# Side-chain replacements in an antibody Fv modelled against a YdeI/OmpD-associated protein

## The starting interface

The starting design was an antibody Fv set against a largely helical surface of a YdeI/OmpD-associated family protein from Actinomycetes. All structures were computed rather than measured, and every effect described here rests on how a prediction model scored the interface.

Target sequence: MAAGEVLEVEVELDTAPRELEVPEPLAEALARDSRAQAFWETLSYSNRQWHVLQVTSAKTDTTRERRIEKSIGMLRDGRAR

Starting design: VH: QVQLQESGPGLVKPSETLSLTCTVSGSSIGSYWWHWVRQPPGKGLEGLGVILIRGKPGYNSALMSRVTISKDNSKSQVSLKMSSLTAADTAVYYCARDPIYDPNAVWGQGTTVTVSS VL: DIQMTQSPSSLSASLGDRVTISCSASQGVMGFLNWYQQKPDGTVKLLIYYASKLASGVPSRFSGSGSGTDYTLTISSLQPEDIATYYCQQDFGDTDTFGGGTKLEIK

Predicted structure:
């Protein structure tokens, strides 16, 4: 377990929280809507990830854009998911 | 209050193209989704398609080769074009605002289109 | 397209009855499910959006529930003005699709 003791060897642990990669189209949509952006910033990682997955799992450009716009509408309405 | 009014020809011939316009008053159209829906006599509602906020349309797969939906934000208008009409396209045609951004969704009164020789 | 199967296709009930209408989707729609009322004169009105949220001005006797593929509209106490045809509609896929409708009549 705790091996690392030995010493002070600078071991870079991968303990940092994983950053959520927000698809650029979703990030741009959030930036255009200050009310949605504000609510987005209150979300847990899990709820943000849910929105990202709806966008990244879309199989067509039309479905992807629909899901981005639905996410913005939900966020404006104060709905986490 | 938001109002939607469909307009266009009531009688069209087979093989021609239907053009309908939905004029929206009391609201801008740029922040909402807009739908076209039809109802043949004695039958249920059938979605034709939607136009998204940024202008991308989505179409009913059975009709997508014949349907075009567009909008003109400056005129507050949403348009439907449908080519290659047959008698099966006889229906009441409605435009509607999508409720996802606004719990006060609104439908137009509908306009009757008859396809006949 | 996502297919919506609505049942029953018609229903006759007495005033004051609890009425339940079901809607099943060919794939999960993640709560993006709306309910509409169409009066005999053709007028269409939103009742429920996001599966369970009541639209503006809609009486509280209407409620929606469900998740995944299965959704339900409930009228807790049927009133005379509820004579109508009811449609579910998903707005999750590339385009919206409607159920076949449920025609509700009062005995």

Numbering is sequential along each chain. Binder residues are marked HC (heavy chain) or LC (light chain), and unmarked residues belong to the target.

The heavy chain lay along the stretch from Asp61 to Lys70, with HC Trp33 and HC Leu52 against Arg66 and Glu69. From the light chain, LC Asp96 formed a salt bridge with Arg66 and LC Asp91 with Lys70, while LC Met30 and LC Phe32 rested on Trp50. Each candidate was made from, and compared with, the working design, meaning the best found up to that point.

## CDR-L3 and CDR-H2 around Arg66

LC D96F was disfavored by the calculation. Phenylalanine still touched Arg66 but could not replace the aspartate's salt bridge, and the backbone hydrogen bonds from HC Ile53 and HC Arg54 to Glu69 also disappeared. Leaving the arginine without this charged partner was the likely cost.

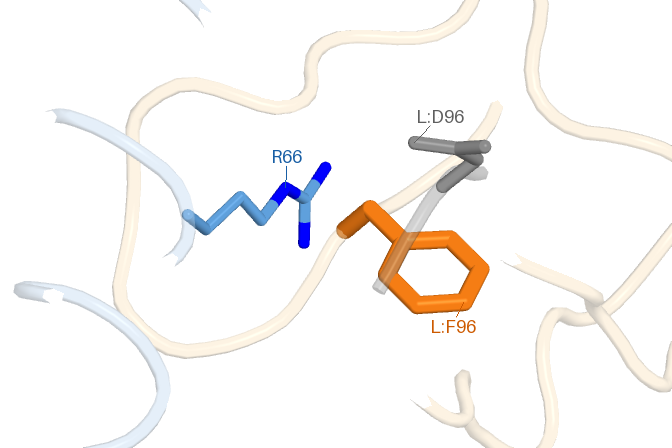
LC D96F beside Arg66, with the old side chain in gray, the new one in orange and target residues in blue. These views use one predicted model apiece and draw its polar contacts as dashes; only those that persist from model to model count as bonds in the text.

HC I53E + LC D91L scored below the starting design. The candidate could not be placed reliably, so its contacts are unknown. It put an acid where HC Ile53 had touched the acidic Glu69, and a bulky nonpolar group where LC Asp91 had paired with Lys70; either might have contributed.

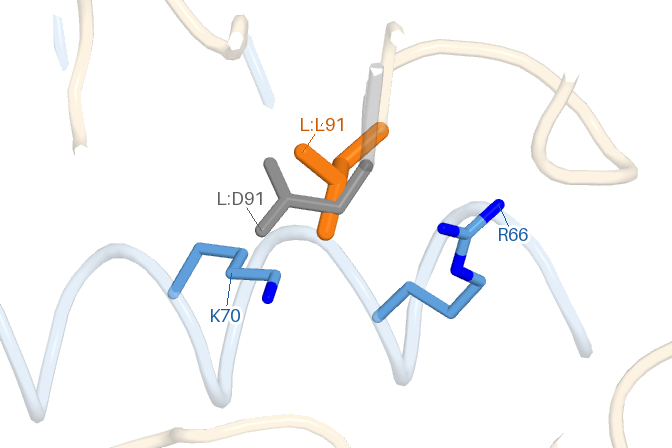
LC D91L with Arg66 and Lys70.

HC L52Q left the score essentially unchanged and was not kept. Leucine had packed against Glu65, Arg66 and Glu69, whereas glutamine retained only Glu65. A new salt bridge between HC Asp98 and Arg66 may have offset the lost packing.

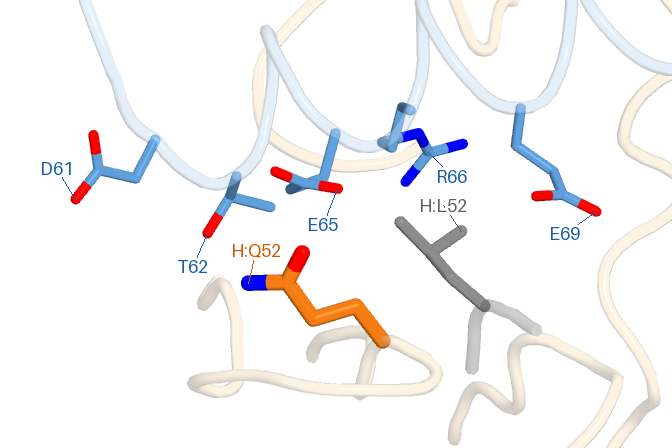
HC L52Q among Asp61, Thr62, Glu65, Arg66 and Glu69.

## CDR-H2 and the stretch from Asp61 to Glu65

HC K56L was predicted to improve binding and became the working design. Leucine covered Asp61, Thr62 and Glu65, as lysine had. Despite its acidic neighbors, the lysine had made no salt bridge, so a nonpolar group probably served better against the carbon atoms of these residues. HC Leu52 and the backbone of HC Pro57 now engaged Thr62, while the loop gave up its backbone hydrogen bonds to Glu69.

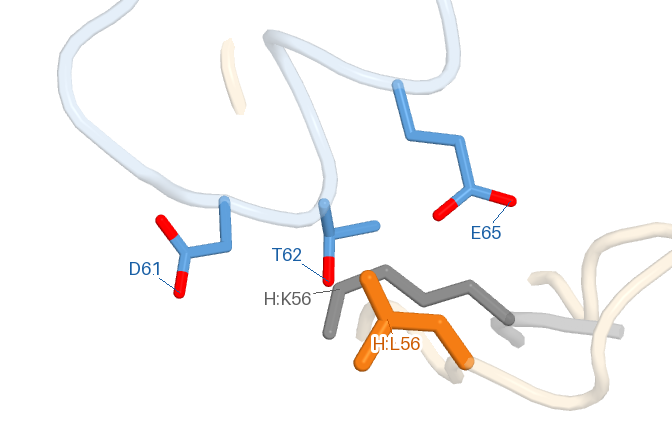
HC K56L against Asp61, Thr62 and Glu65.

HC R54P + HC G58N + LC D94Y scored far below the working design. No dependable binding geometry emerged. Proline restricts the backbone, asparagine added bulk close to Thr62, and tyrosine displaced an aspartate that had hydrogen-bonded to Thr63. These possible costs could not be separated.

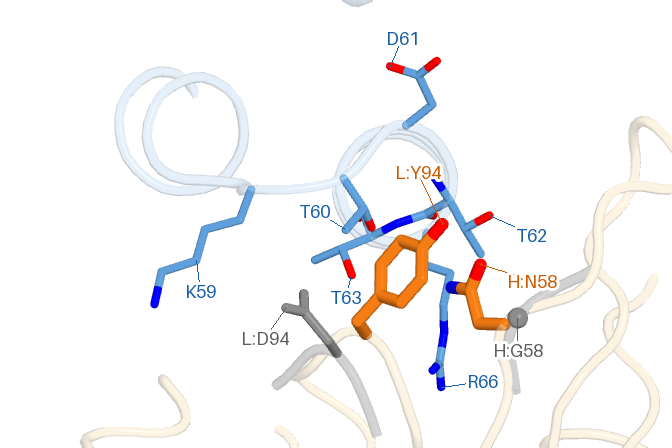
LC D94Y and HC G58N near Thr60, Thr62, Thr63 and Arg66, with the candidate laid onto the earlier design's pose.

HC R54S + HC P57T + LC F32D was favored by the calculation, and all three replacements were carried forward. HC Ser54 removed a positive charge from the vicinity of Arg32 and hydrogen-bonded to Glu65. HC Thr57 preserved the backbone bond to Thr62. LC Asp32 gave up the phenylalanine's contact with Trp50 but added a salt bridge to Lys70. Better charge matching is a plausible explanation, although no single replacement could be credited.

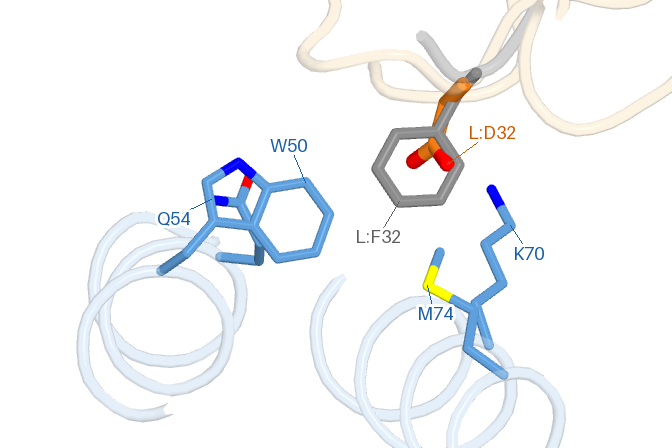
LC F32D with Trp50, Gln54, Lys70 and Met74.

## The light-chain edge near Lys70 and Arg79

HC D98Y + LC Y50R was predicted to impair binding severely. HC Tyr98 offered Arg66 a hydrogen bond in place of a salt bridge. LC Tyr50 had packed against Met74 and Arg79; the arginine kept the Met74 contact but brought a positive charge close to Arg79, which LC Lys53 now also approached. Both replacements made the binder more positive opposite basic residues, probably to its cost.

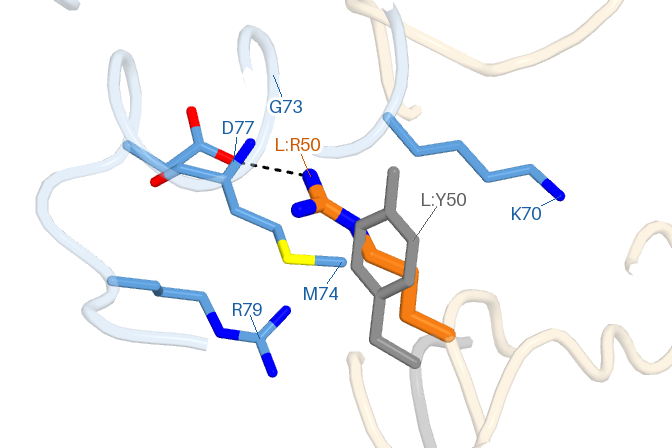
LC Y50R near Lys70, Met74, Asp77 and Arg79.

LC D32K + LC Y50E + LC D96H was strongly disfavored by the calculation. The binder shifted, with LC Lys32 lying against the like-charged Arg67 and LC Glu50 taking over the salt bridge to Lys70. LC His96 made only a hydrogen bond to Arg66, and CDR-H2 lost contacts with Asp61, Thr62 and Glu65. The new acid apparently could not compensate for removing the two established ones.

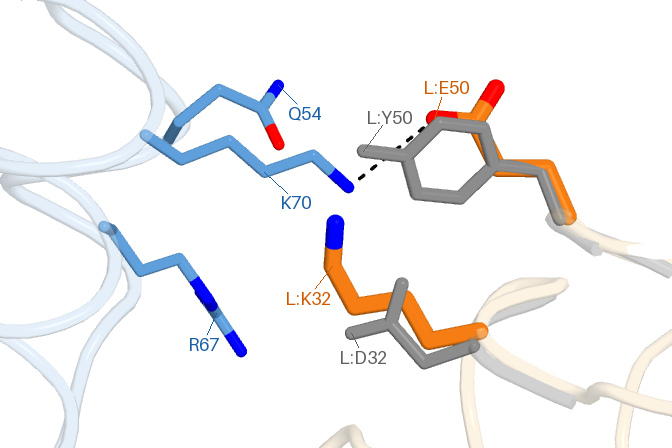
LC D32K and LC Y50E with Gln54, Arg67 and Lys70, with the old binder laid onto the new pose.

## The heavy-chain face from Thr62 to Glu69

HC L52E + HC T57Q scored far below the working design. Its placement was too uncertain to yield contacts. HC Leu52 had packed against Thr62, Glu65 and Arg66, and a carboxylate there might be repelled by Glu65, whereas neutral glutamine had been tolerated. An effect of HC Gln57 could not be excluded.

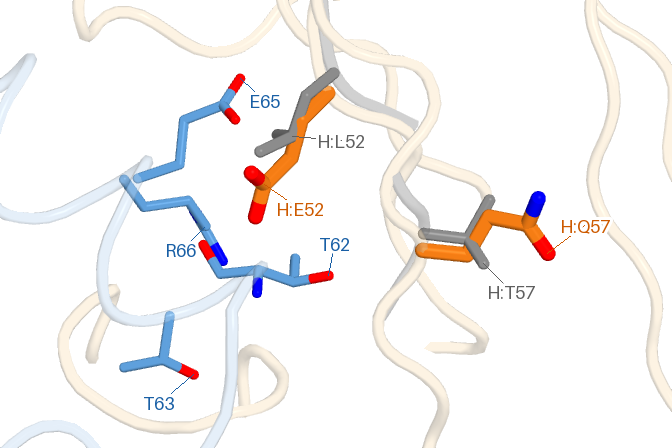
HC L52E and HC T57Q near Thr62, Thr63, Glu65 and Arg66, with the candidate laid onto the earlier design's pose.

HC W33S + HC Y101I + LC D94E was predicted to impair binding. HC Ser33 hydrogen-bonded to Glu69 but lacked the tryptophan's packing on Arg66, while HC Ile101 touched Glu69 without the tyrosine's hydrogen bond. The longer LC Glu94 kept a bond to Thr60 and lost the one to Thr63. HC Leu56 also withdrew from Thr62 and Glu65, so the penalty had several possible sources.

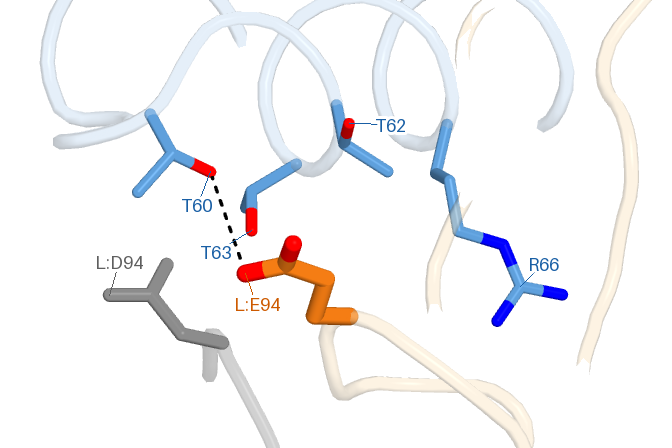
LC D94E with Thr60, Thr62, Thr63 and Arg66.

HC L56A was disfavored by the calculation. Alanine only grazed Thr62 and Glu65, and the binder moved, releasing HC Leu52 and HC Thr57 from Thr62. Together with the earlier lysine comparison, this suggested that the position needed nonpolar bulk, since removing the charge alone would not fill the space.

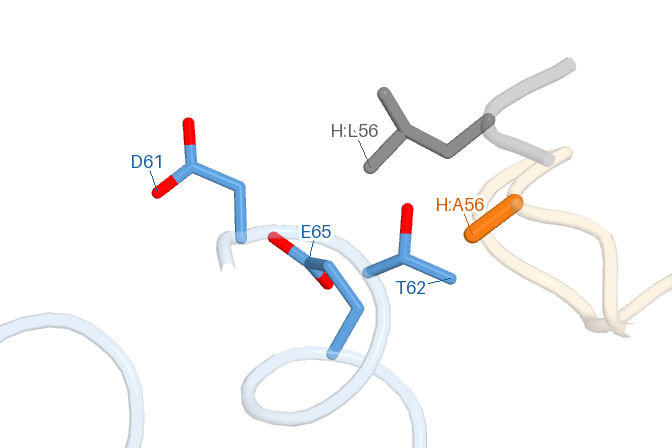
HC L56A with Asp61, Thr62 and Glu65.

## The loops surrounding Arg67 and Lys70

LC D91G + LC F92Y scored above the working design and succeeded it. LC Tyr92 retained the phenylalanine's packing and backbone bond to Arg67, and its hydroxyl added a hydrogen bond to Gln54. LC Gly91 kept the backbone bond to Lys70 but lost the salt bridge, perhaps affordably because LC Asp32 already supplied one. HC Trp33 gained contact with Lys70, while HC Asp98 lost its bridge to Arg66. Neither replacement was tested alone.

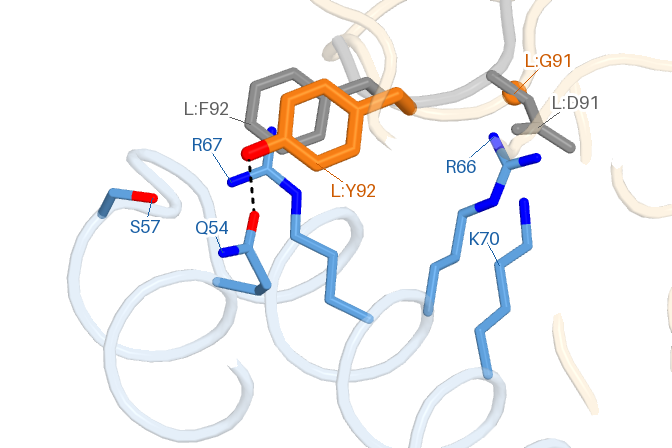
LC F92Y and LC D91G with Gln54, Arg66, Arg67 and Lys70.

HC L52Y + LC Y50V + LC Y92W scored about level with the working design and was not adopted. HC Tyr52 hydrogen-bonded to Arg66 but left Thr62 and Glu65. LC Val50 packed against Arg79, which the tyrosine had by then only brushed. LC Trp92 exchanged the contacts with Gln54 and Arg67 for packing on Trp50. Gains and losses appeared to balance.

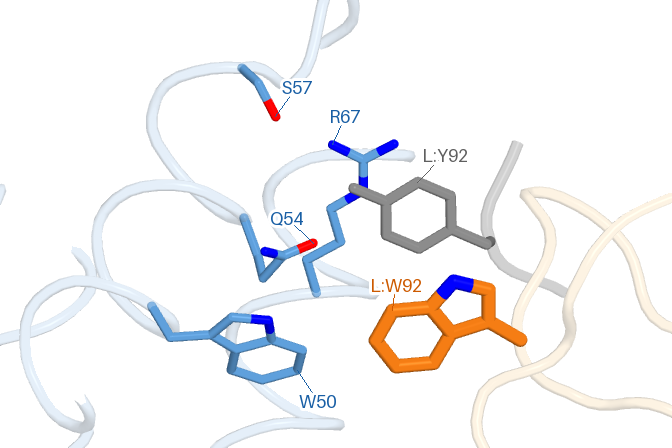
LC Y92W with Trp50, Gln54, Ser57 and Arg67.

LC D32P + LC G91I + LC G93D was predicted to impair binding. LC Pro32 touched Lys70 without a salt bridge, and LC Ile91 lost the backbone bond to the same lysine. LC Asp93, like the glycine before it, made only marginal contact with Thr63, Arg66 and Arg67. Depriving Lys70 of these polar partners was the likeliest cause.

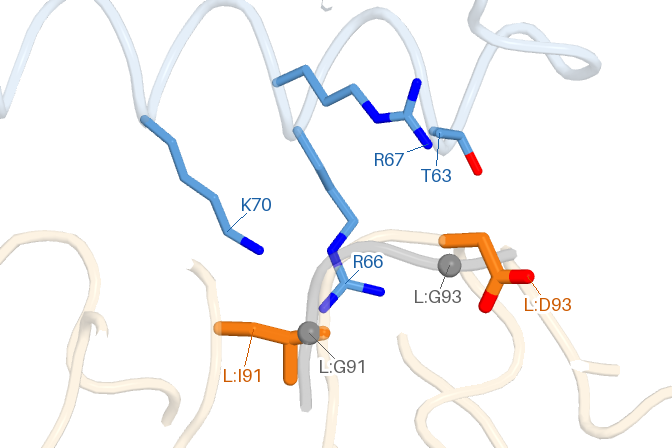
LC G93D and LC G91I near Thr63, Arg66, Arg67 and Lys70.

HC W33N + LC K53N + LC G91T was neutral in the calculation and was set aside. HC Asn33 traded broad packing on Arg66, Glu69 and Lys70 for a hydrogen bond to Glu69. LC Asn53 remained peripheral, and LC Thr91 lacked the backbone bond to Lys70. Renewed pairing of HC Asp98 with Arg66 may have compensated, and the tryptophan seemed replaceable in this setting.

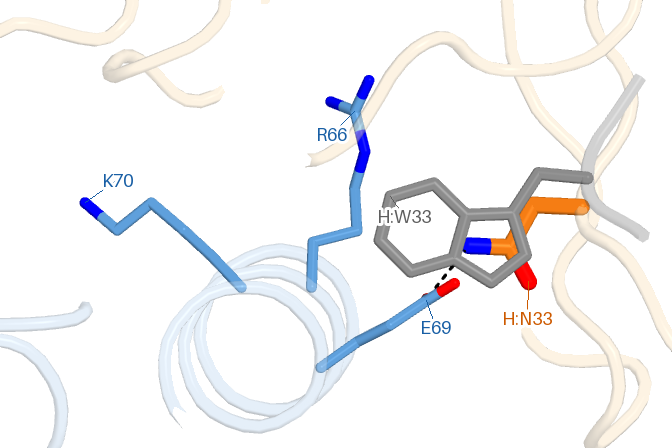
HC W33N with Arg66, Glu69 and Lys70.

HC T57P + LC M30S + LC D32Y scored far below the working design. HC Pro57 maintained the backbone bond to Thr62, although HC Leu56 lost Asp61 and Thr62. LC Ser30 exchanged packing on Trp50 for a hydrogen bond to Gln54. LC Tyr32 packed against Trp50, Lys70 and Met74 but supplied no charge, again suggesting that Lys70 was better served by an acid here.

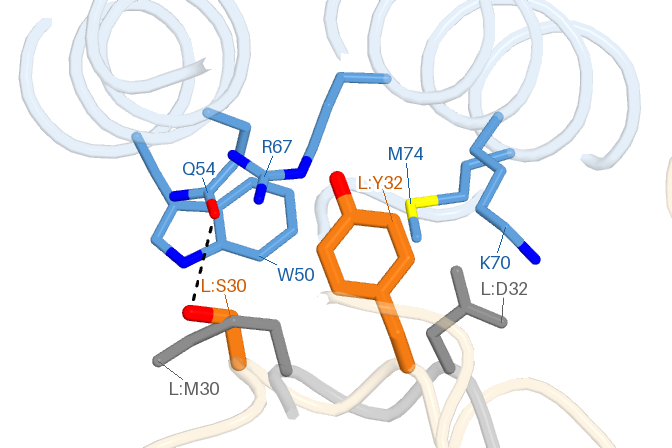
LC D32Y and LC M30S with Trp50, Gln54, Lys70 and Met74.

LC G91T alone made no appreciable difference to the score, and glycine was retained. Threonine preserved the backbone bond to Lys70 and added a side-chain hydrogen bond. HC Asp98 regained Arg66, while HC Trp33 lost Lys70. A small polar residue therefore fitted, but the extra bond brought no net predicted benefit.

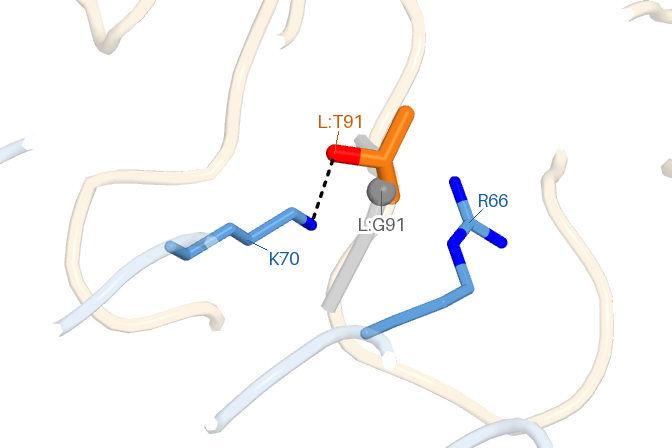
LC G91T with Arg66 and Lys70.

## The complete interface

The best design carried HC R54S + HC K56L + HC P57T + LC F32D + LC D91G + LC F92Y. It scored far above the starting design, and its interface was predicted with confidence.

Final design: VH: QVQLQESGPGLVKPSETLSLTCTVSGSSIGSYWWHWVRQPPGKGLEGLGVILISGLTGYNSALMSRVTISKDNSKSQVSLKMSSLTAADTAVYYCARDPIYDPNAVWGQGTTVTVSS VL: DIQMTQSPSSLSASLGDRVTISCSASQGVMGDLNWYQQKPDGTVKLLIYYASKLASGVPSRFSGSGSGTDYTLTISSLQPEDIATYYCQQGYGDTDTFGGGTKLEIK

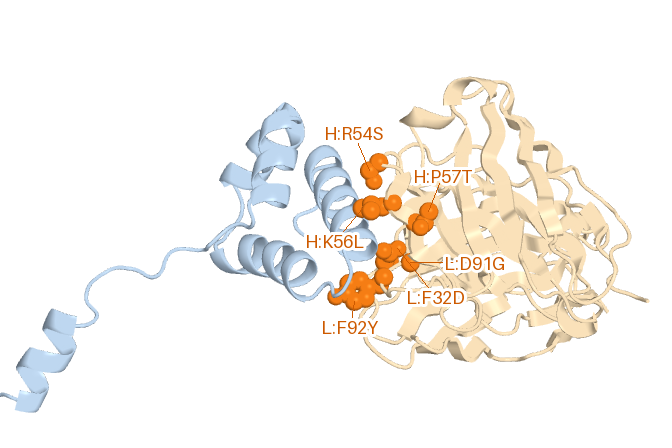
The whole final complex, with the target in pale blue, the binder in pale orange and side chains that differ from the start as orange spheres.

The predictions favored acidic partners for the target's basic center, with LC Asp96 opposite Arg66 and LC Asp32 opposite Lys70. Support for LC Asp96 included a single replacement, whereas that for LC Asp32 came only from combined ones. Along Asp61, Thr62 and Glu65 they favored nonpolar bulk, with HC Leu56 preferred to both lysine and alanine.

Around these anchors, the best-scoring arrangement had small polar HC Ser54 at Glu65, the HC Thr57 backbone at Thr62, LC Asp94 at Thr63 and HC Tyr101 at Glu69. LC Met30 covered Trp50, and aromatic LC Tyr92 spanned Gln54 and Arg67. LC position 91 accepted glycine or threonine, and HC positions 33 and 52 tolerated some uncharged alternatives.

The calculations argued against removing either anchoring acid or shrinking HC Leu56. Less directly, from combined replacements, they also argued against positive charge near Arg67 or Arg79, an acid at HC position 52 and large nonpolar side chains at LC position 91.